The target is a MarR family transcriptional regulator from Sebaldella.

Target sequence: MKLADIIEILSKRFLNYKIHELEKYNAENINVNFFQYIDVIGDMESPTYGELAQKLNLSKPAITAIVNKLIKQNLVYKEQSMTDKRTFYIKLTKNGLKIFNSCRLAHNDLEKYIAEKLTEEEYKQLVHLLCLVIE

Starting minibinder sequence: GREKAEAATARARTLHQAIERSGKLSKRDKLKAKMELNQALQAELARLGLTNDEIMYIADSIFN

Modelled complex:
């Protein structure tokens, strides 16, 4: 079995975990492209526009367009910084948080599936090697 | 590249419409199909050399 086949199998399993968690929240009315943005915003814990742009490797105008659409769908809101009035943090609404939690549960399900197959040392080695590949 | 990207976009838009109009697919299966389509589209556009901005605008317009 080649590495690419293994990656495809794990990718399909991960997608099935995501579907399982997302179907509980009537997510069929949400633009599926938004799931990735919500996952990143929640993981960064209230990023600024600039931080999100850098994380996603997108221009500032593209991030502004994304955030405006997320606000329109009641998935995020912006909150002005109390110490710097020019800074806005992007935060999840209750609806956005439901999607984020579903994504995190799916991440945890995949991680548990892999970790149950390996020793603690084997798991740490796998993560290290994969980090080298993606850097 | 530009012609291949336009063809991939047109195919994805057609498939999305078919998924949405299907009377046979459950809500779960529609969600799964749209997520698979989005992932496949973005991977293909990246392989064709489109920028992240371009990929974002295309995917957003299809799944809006």
């Amino acid at each position: 079995m080649k590495l690419a086949d293994i990656i495809e199998i794990l990718s399909k399993r991960f997608l099935n975990y995501k579907i399982h968690e997302l179907e509980k929240y009537n997510a069929e009315n949400i633009n599926v492209n938004f799931f990735q943005y919500i996952d990143v915003i929640g993981d960064m814990e209230s990023p600024t526009y600039g931080e999100l742009a850098q994380k996603l490797n997108l221009s500032k105008p593209a991030i502004t367009a994304i955030v405006n659409k997320l606000i329109k769908q009641n998935l995020v809101y912006k909150e002005q910084s109390m110490t710097d009035k020019r800074t806005f943090y992007i935060k999840l609404t209750k609806n956005g948080l439901k999607i984020f939690n579903s994504c995190r549960l799916a991440h945890n399900d995949l991680e548990k599936y892999i970790a149950e197959k390996l020793t603690e040392e084997e798991y740490k080695q796998l993560v290290h090697l994969l980090c080298l590949v993606i850097e | 590249g530009r012609e291949k990207a336009e063809a991939a976009t047109a195919r994805a838009r057609t498939l999305h419409q078919a998924i949405e109009r299907s009377g046979k697919l459950s809500k779960r299966d529609k969600l799964k199909a749209k997520m698979e389509l989005n992932q496949a589209l973005q991977a293909e556009l990246a392989r064709l050399g489109l920028t992240n901005d371009e990929i974002m605008y295309i995917a957003d317009s299809i799944f809006n």

All structures and binding effects described here are predicted by computation, not measured in a laboratory.

## Design 1

Binder Q42, in helix 2, hydrogen-bonds to target N33, while F63, in the binder's terminal loop, lies against target N31 and V32 and bonds to N31 through its backbone. What does Q42R/F63G do?

Predicted affinity rises, and this becomes the parent sequence for further substitutions. R42 bonds to both target N33 and Y37, G63 only grazes the surface, and binder N38 and A59 gain bonds to N33. The richer polar network may explain the gain, though neither substitution is tested alone.

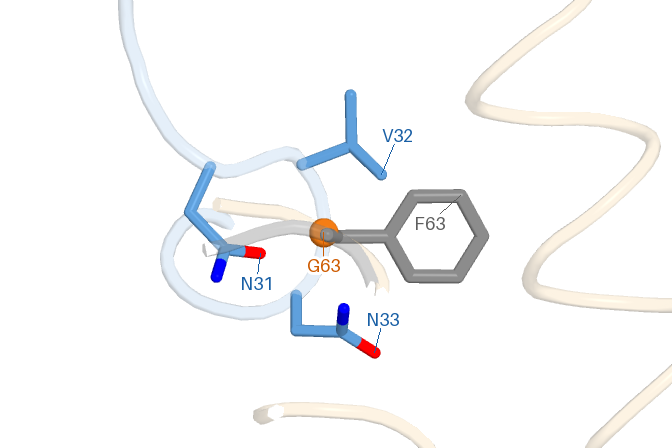
F63G near target N31, V32 and N33, with the old side chain gray, the new one orange and target residues blue. In every panel, a dashed line is a polar contact in that particular model; only those that persist from model to model count as bonds in the text.

## Design 2

Binder R28, in helix 2, touches target I19 and forms a salt bridge with E23. Binder M56, in helix 3, rests on target L58, A62 and I66, while G63 makes little contact. How does R28K/M56W/G63F fare?

It ranks about the same, so the parent sequence stays. K28 keeps the salt bridge, W56 meets target N33, Y37, I66 and K69, and F63 returns to V32. Binder K27 loses its salt bridge to target E28, so gains and losses may cancel.

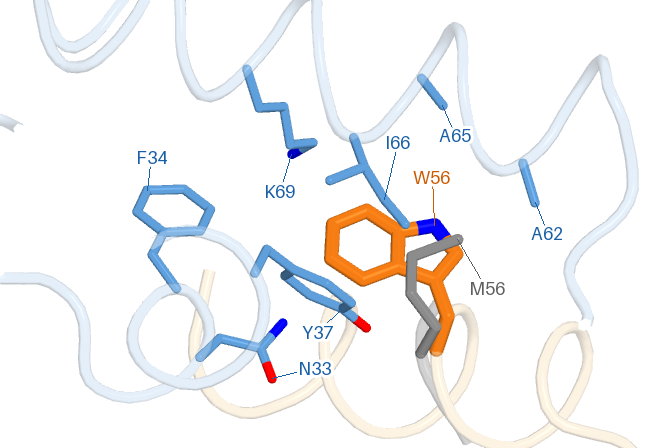
M56W with target N33, Y37, I66 and K69.

## Design 3

Binder N38, in helix 2, touches target V32 and bonds to N33. Y57, in helix 3, leans on target A62, and G63 skims the surface. Does N38H/Y57F/G63F help or hurt?

It is expected to hurt and is dropped. H38 still bonds to target N33 and F63 meets V32, but F57 has no stable contact. Lost polar links from binder K27 and K34 to target E28, and from R42 to target N33, may be responsible.

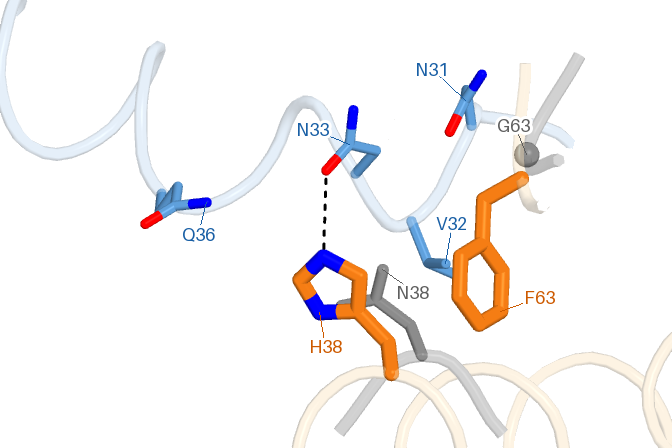
N38H/G63F beside target N31, V32, N33 and Q36.

## Design 4

Binder R13, in helix 1, has no lasting target contact, M56 covers target L58, A62 and I66, and G63 hardly engages. What follows from R13S/M56W/G63F?

The prediction is about level, and the parent sequence stands. S13 stays off the interface, while W56 and F63 sit as in design 2. Binder D60 loses hydrogen bonds to target N31 and Y37, perhaps offsetting the added aromatic packing.

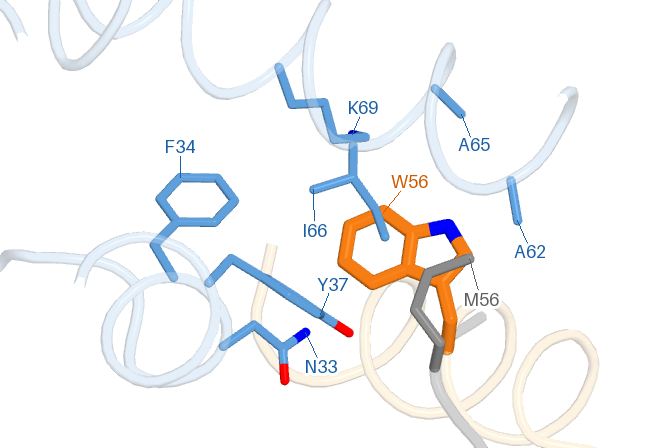
M56W among target N33, Y37, I66 and K69.

## Design 5

Binder N38 contacts target V32 and N33, and M56 lies on target L58, A62 and I66. Where does N38H/M56F rank?

It roughly ties with the parent sequence and is not kept. H38 preserves the bond to target N33, and F56 shifts to Y37, A65 and I66. This largely hydrophobic patch seems to accept a ring in place of methionine.

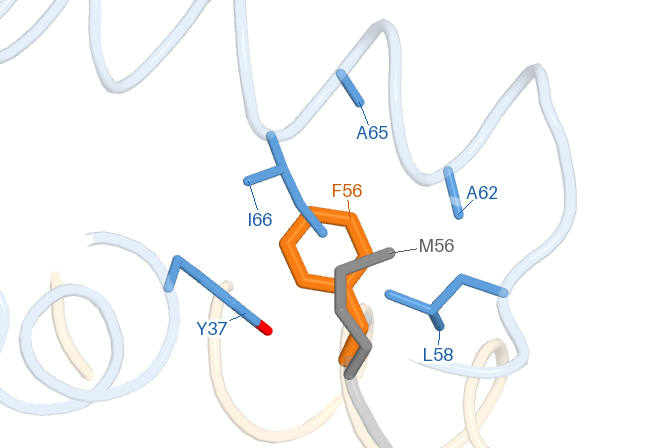
M56F with target Y37, L58, A62, A65 and I66.

## Design 6

In helix 3, binder M56 touches target L58, A62 and I66, and the backbone of A59 bonds to target N33. What is the effect of M56E/A59M?

Predicted affinity falls, and the pair is discarded. E56 touches target L58 and bonds to Y37, while M59 loses the backbone bond. Placing a charge on a hydrophobic patch may be costly, as may adding bulk beside target N33.

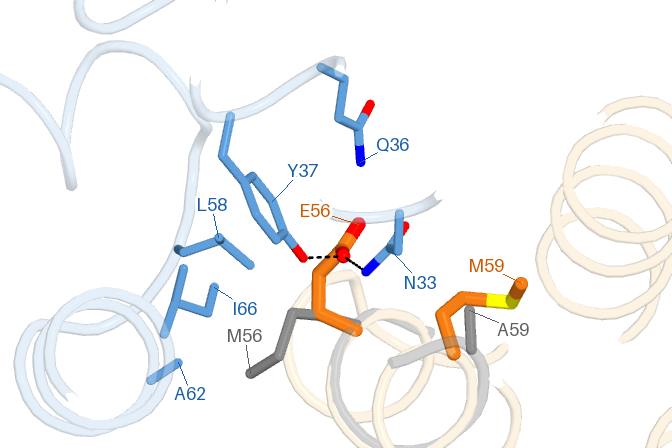
M56E/A59M near target N33, Y37 and L58.

## Design 7

Binder E36, in helix 2, rests against target L15, and M56 against target L58, A62 and I66. How does E36Y/M56F compare?

It comes out far behind in the prediction and is dropped. Y36 finds no steady partner, F56 sits as in design 5, and binder D60 again loses its bonds to target N31 and Y37. Because M56F is tolerated there, E36Y is the likelier cause, though it is not isolated.

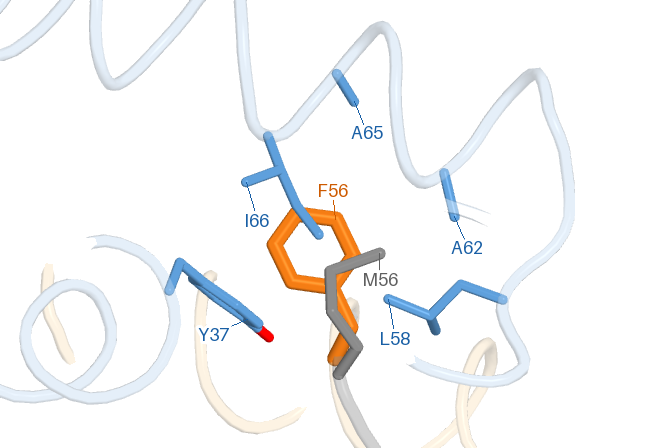
M56F beside target Y37, A65 and I66.

## Design 8

In helix 2, binder N38 touches target V32 and bonds to N33, while Q39 lies against target L15. What happens with N38S/Q39D?

The pair is predicted to boost binding and gives the new parent sequence. S38 keeps the bond to target N33 with a smaller side chain, and D39 has no stable contact. No contacts are gained, so they do not explain the improvement.

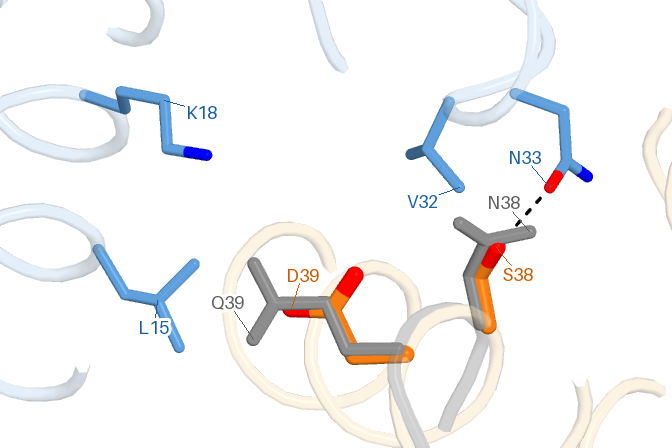
N38S/Q39D with target L15, K18, V32 and N33.

## Design 9

Binder E6, in helix 1, is off the interface, whereas M56 contacts target L58, A62 and I66. How does E6R/M56W rank?

It ranks lower and is set aside. R6 has no steady contact, and W56 meets target L58, A65 and I66. Neither W56 nor binder Y57 now touches target A62, suggesting that the large ring disturbs local packing.

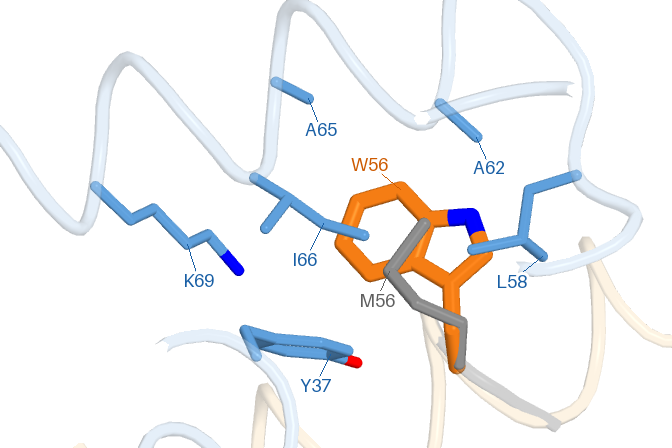
M56W near target L58, A62, A65 and I66.

## Design 10

Neither the binder's N-terminal G1 nor E6 holds the target, while M56 sits on target L58, A62 and I66. What does G1S/E6R/M56W bring?

It is predicted to diminish binding and is not retained. S1 and R6 stay off the interface, and W56 covers target A62, A65 and I66. Binder Y57 again leaves target A62, possibly displaced by its bulky neighbor.

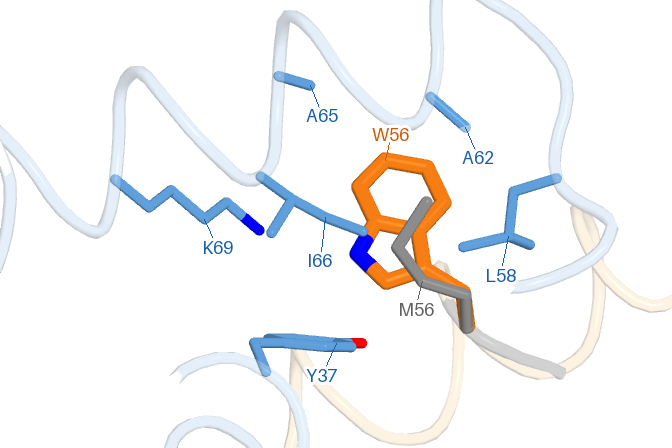
M56W against target A62, A65 and I66.

## Design 11

In helix 2, binder L31 nestles against target I19, L22 and F35, while K34 touches target V32 and bonds to the E28 backbone. Binder Y57 meets target A62. What comes of L31E/K34P/Y57K?

Predicted affinity falls sharply, and the design is dropped. No reliable binding arrangement emerges, so new contacts cannot be assigned. A charge in a hydrophobic site and a proline within a helix are both plausible causes.

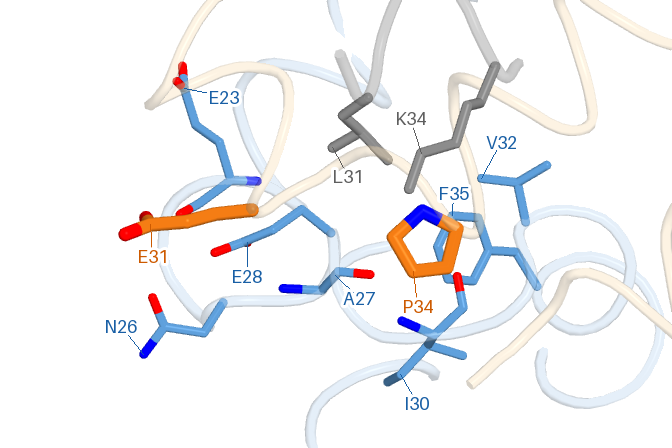
L31E/K34P laid onto the parent's pose, near target E28, V32 and F35.

## Design 12

Binder G1 has no regular target partner, and M56 touches target L58, A62 and I66. How does G1S/M56W do?

It comes out behind in the prediction, leaving the parent sequence unchanged. S1 remains uninvolved, and W56 keeps methionine's contacts and adds target A65, but binder Y57 loses A62. M56W is common to designs 9, 10 and 12, which suggests a poor fit in this parent.

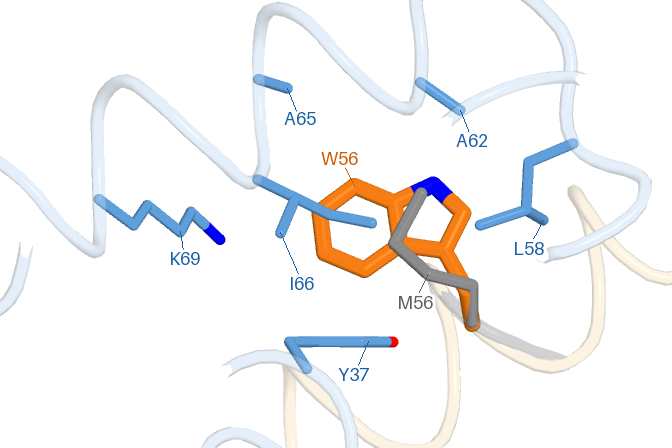
M56W amid target L58, A62, A65 and I66.

## Design 13

Binder S38 and the backbone of A59 both bond to target N33, while N52, in helix 3, bonds to the backbone of target N57. What does S38H/N52L/A59Q change?

It is expected to hurt greatly and is rejected. H38 holds target N33, but L52 merely touches N57, Q59 loses the backbone bond, and binder D60 loses bonds to target N31 and Y37. Since H38 is tolerated in design 5, the helix 3 substitutions seem likelier causes.

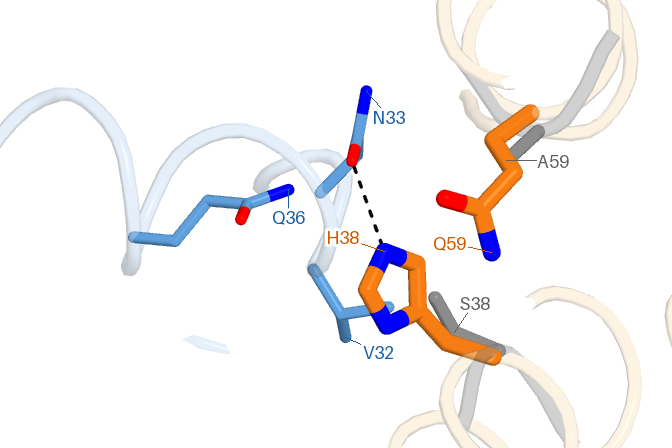
S38H/A59Q beside target V32, N33 and Q36.

## Design 14

Binder R28 touches target I19 and pairs with E23, M56 covers target L58, A62 and I66, and Y57 also meets A62. Where does R28M/M56W/Y57P land?

It comes out ahead in the prediction and becomes the parent sequence. M28 gives up the salt bridge but lies along target I19, L22 and E23, and binder K32 gains a bond to target N16. W56 spans target L58, A62, A65, I66 and K69, while P57 has no stable contact. Broader hydrophobic packing may drive the gain, and removing tyrosine may make room for tryptophan, but the contributions cannot be separated.

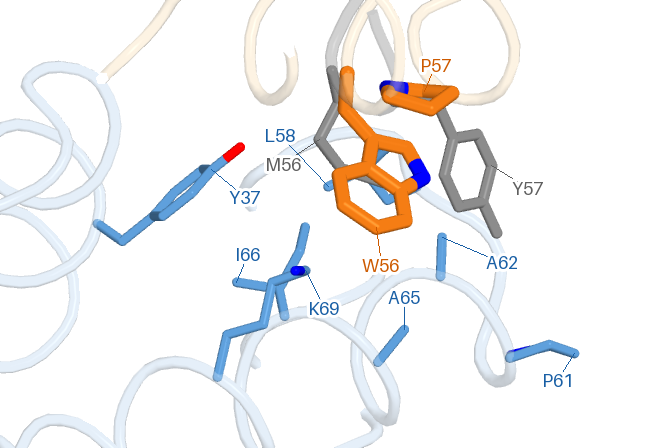
M56W/Y57P with target L58, P61, A62, A65, I66 and K69.

## Design 15

Binder K34 now only brushes target E28 and V32, and G63 bonds backbone to backbone with V32. What is the result of K34A/G63K?

It ranks far lower and is discarded. A34 touches target V32, and K63 meets N31 but loses the backbone bond, which may depend on glycine's flexibility. Binder L31 also parts from target E28 and F35, so either site could contribute.

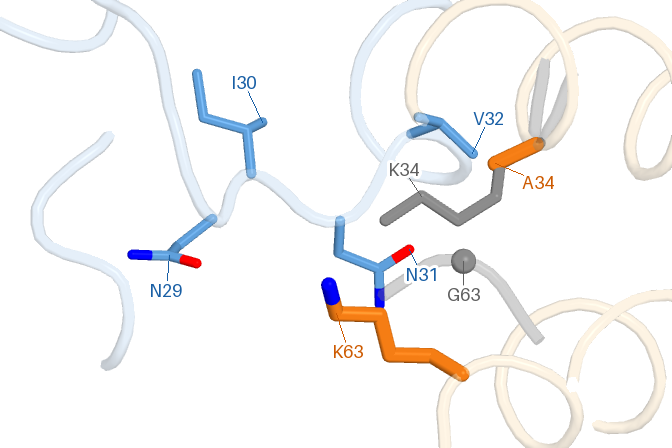
K34A/G63K near target N31 and V32, with the old binder laid onto the new pose.

## Design 16

Binder N52 touches target L58 and bonds to the L56 backbone, A59 bonds to target N33, and D60 bonds to target N31 and forms a salt bridge with K69. How does N52H/A59G/D60N fare?

Predicted affinity falls steeply, so the parent sequence stays. The binder cannot be placed on the target with confidence. Neutralizing D60 would remove the salt bridge, and glycine may loosen helix 3.

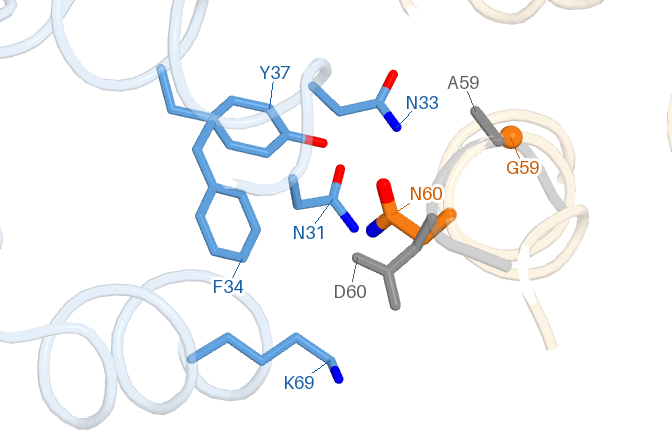
A59G/D60N laid onto the parent's pose, near target N31, N33 and K69.

## Design 17

Binder M28 lies along target I19, L22 and E23, and S38 bonds to target N33. Does M28N/S38Q help or hurt?

It is predicted to diminish binding greatly and is dropped. N28 bonds to target E23 but loses L22, while Q38 keeps the N33 bond and touches V32. Reduced hydrophobic cover or crowding near target N33 may outweigh the added contacts.

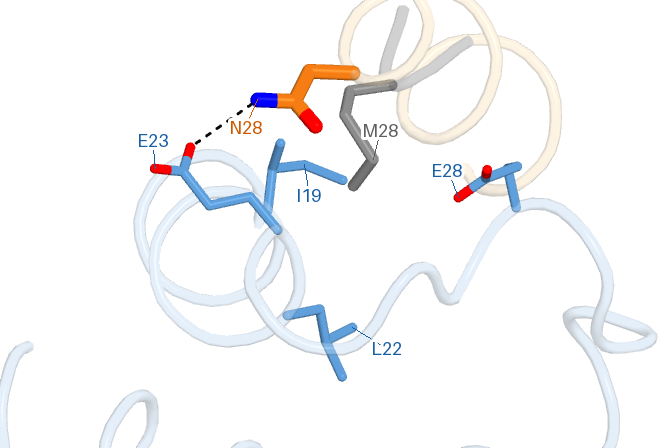
M28N with target I19, L22, E23 and E28.

## Design 18

Binder K27, in helix 2, rests on target E28, and the A59 backbone bonds to target N33. What does K27F/A59Y do?

The pair comes out far behind in the prediction and is not kept. F27 touches target A27 and E28, and Y59 keeps the backbone bond while adding a bond to target Q36. Binder R42 loses its bond to target N33, hinting at crowding, though the contacts hardly explain so large a drop.

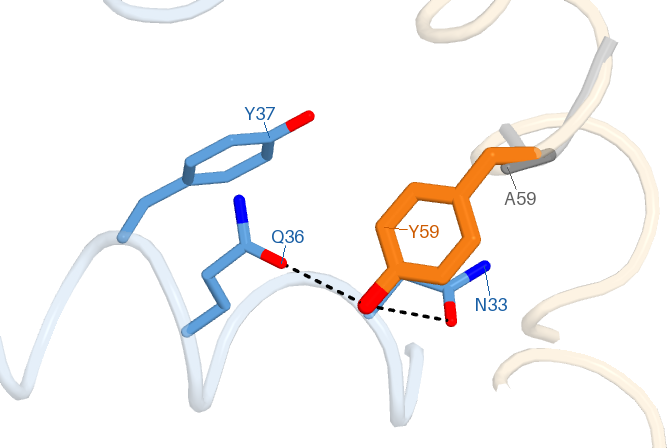
A59Y beside target N33, Q36 and Y37.

## Design 19

In helix 2, binder K32 touches target L15 and I19 and bonds to N16, while R42 bonds to target N33. How does K32P/R42L compare?

It ranks far lower, and the parent sequence stands. P32 still touches target L15 and I19, but L42 only grazes N33, and both hydrogen bonds vanish. Their loss is a likely cause, and proline may also distort the helix.

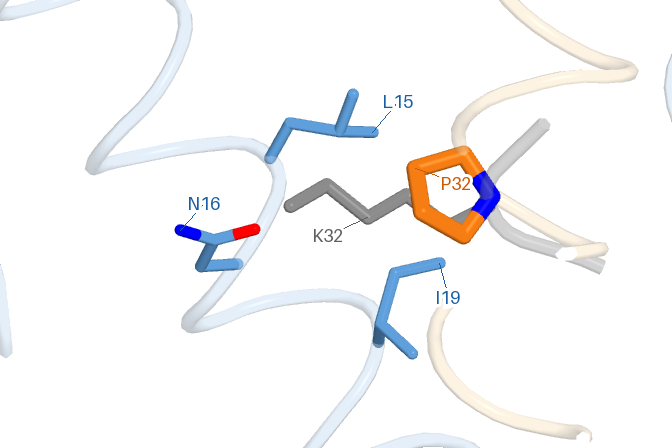
K32P near target L15, N16 and I19.

## What the predictions favor

The best is design 14, which carries R28M/N38S/Q39D/Q42R/M56W/Y57P/F63G and ranks far above the start in predicted binding.

Final sequence: GREKAEAATARARTLHQAIERSGKLSKMDKLKAKMELSDALRAELARLGLTNDEIWPIADSIGN

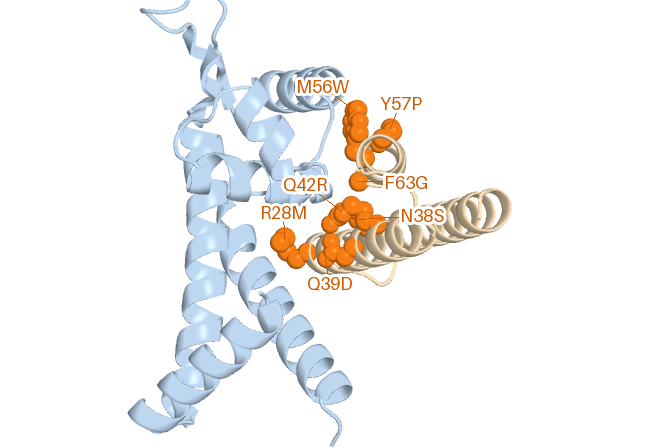
The final complex, with the target pale blue, the binder pale orange and side chains that differ from the start as orange spheres.

Because substitutions come in groups, the preferences at single positions are inferences. On binder helix 2, the predictions favor hydrophobic side chains at 28, 31 and 35 against target L15, I19, L22, V32 and F35, with binder K32 bonding to target N16. Around target N33, they favor a small hydrogen-bonding residue at binder position 38, a long polar one such as arginine at 42, and alanine at 59.

On helix 3, binder N52 and D53 supply hydrogen bonds to target L56 and S59, and an acidic D60 engages target N31 and K69. Binder position 56 suits a hydrophobic side chain over target L58, A62 and I66, although tryptophan comes out ahead only alongside R28M/Y57P. Glycine at 63 lets the binder's terminal loop bond to the backbone of target V32.

The predictions disfavor designs with proline within helix 2, an acidic residue at binder position 31 or 56, tyrosine at 36, or any tested replacement of N52, A59 or D60.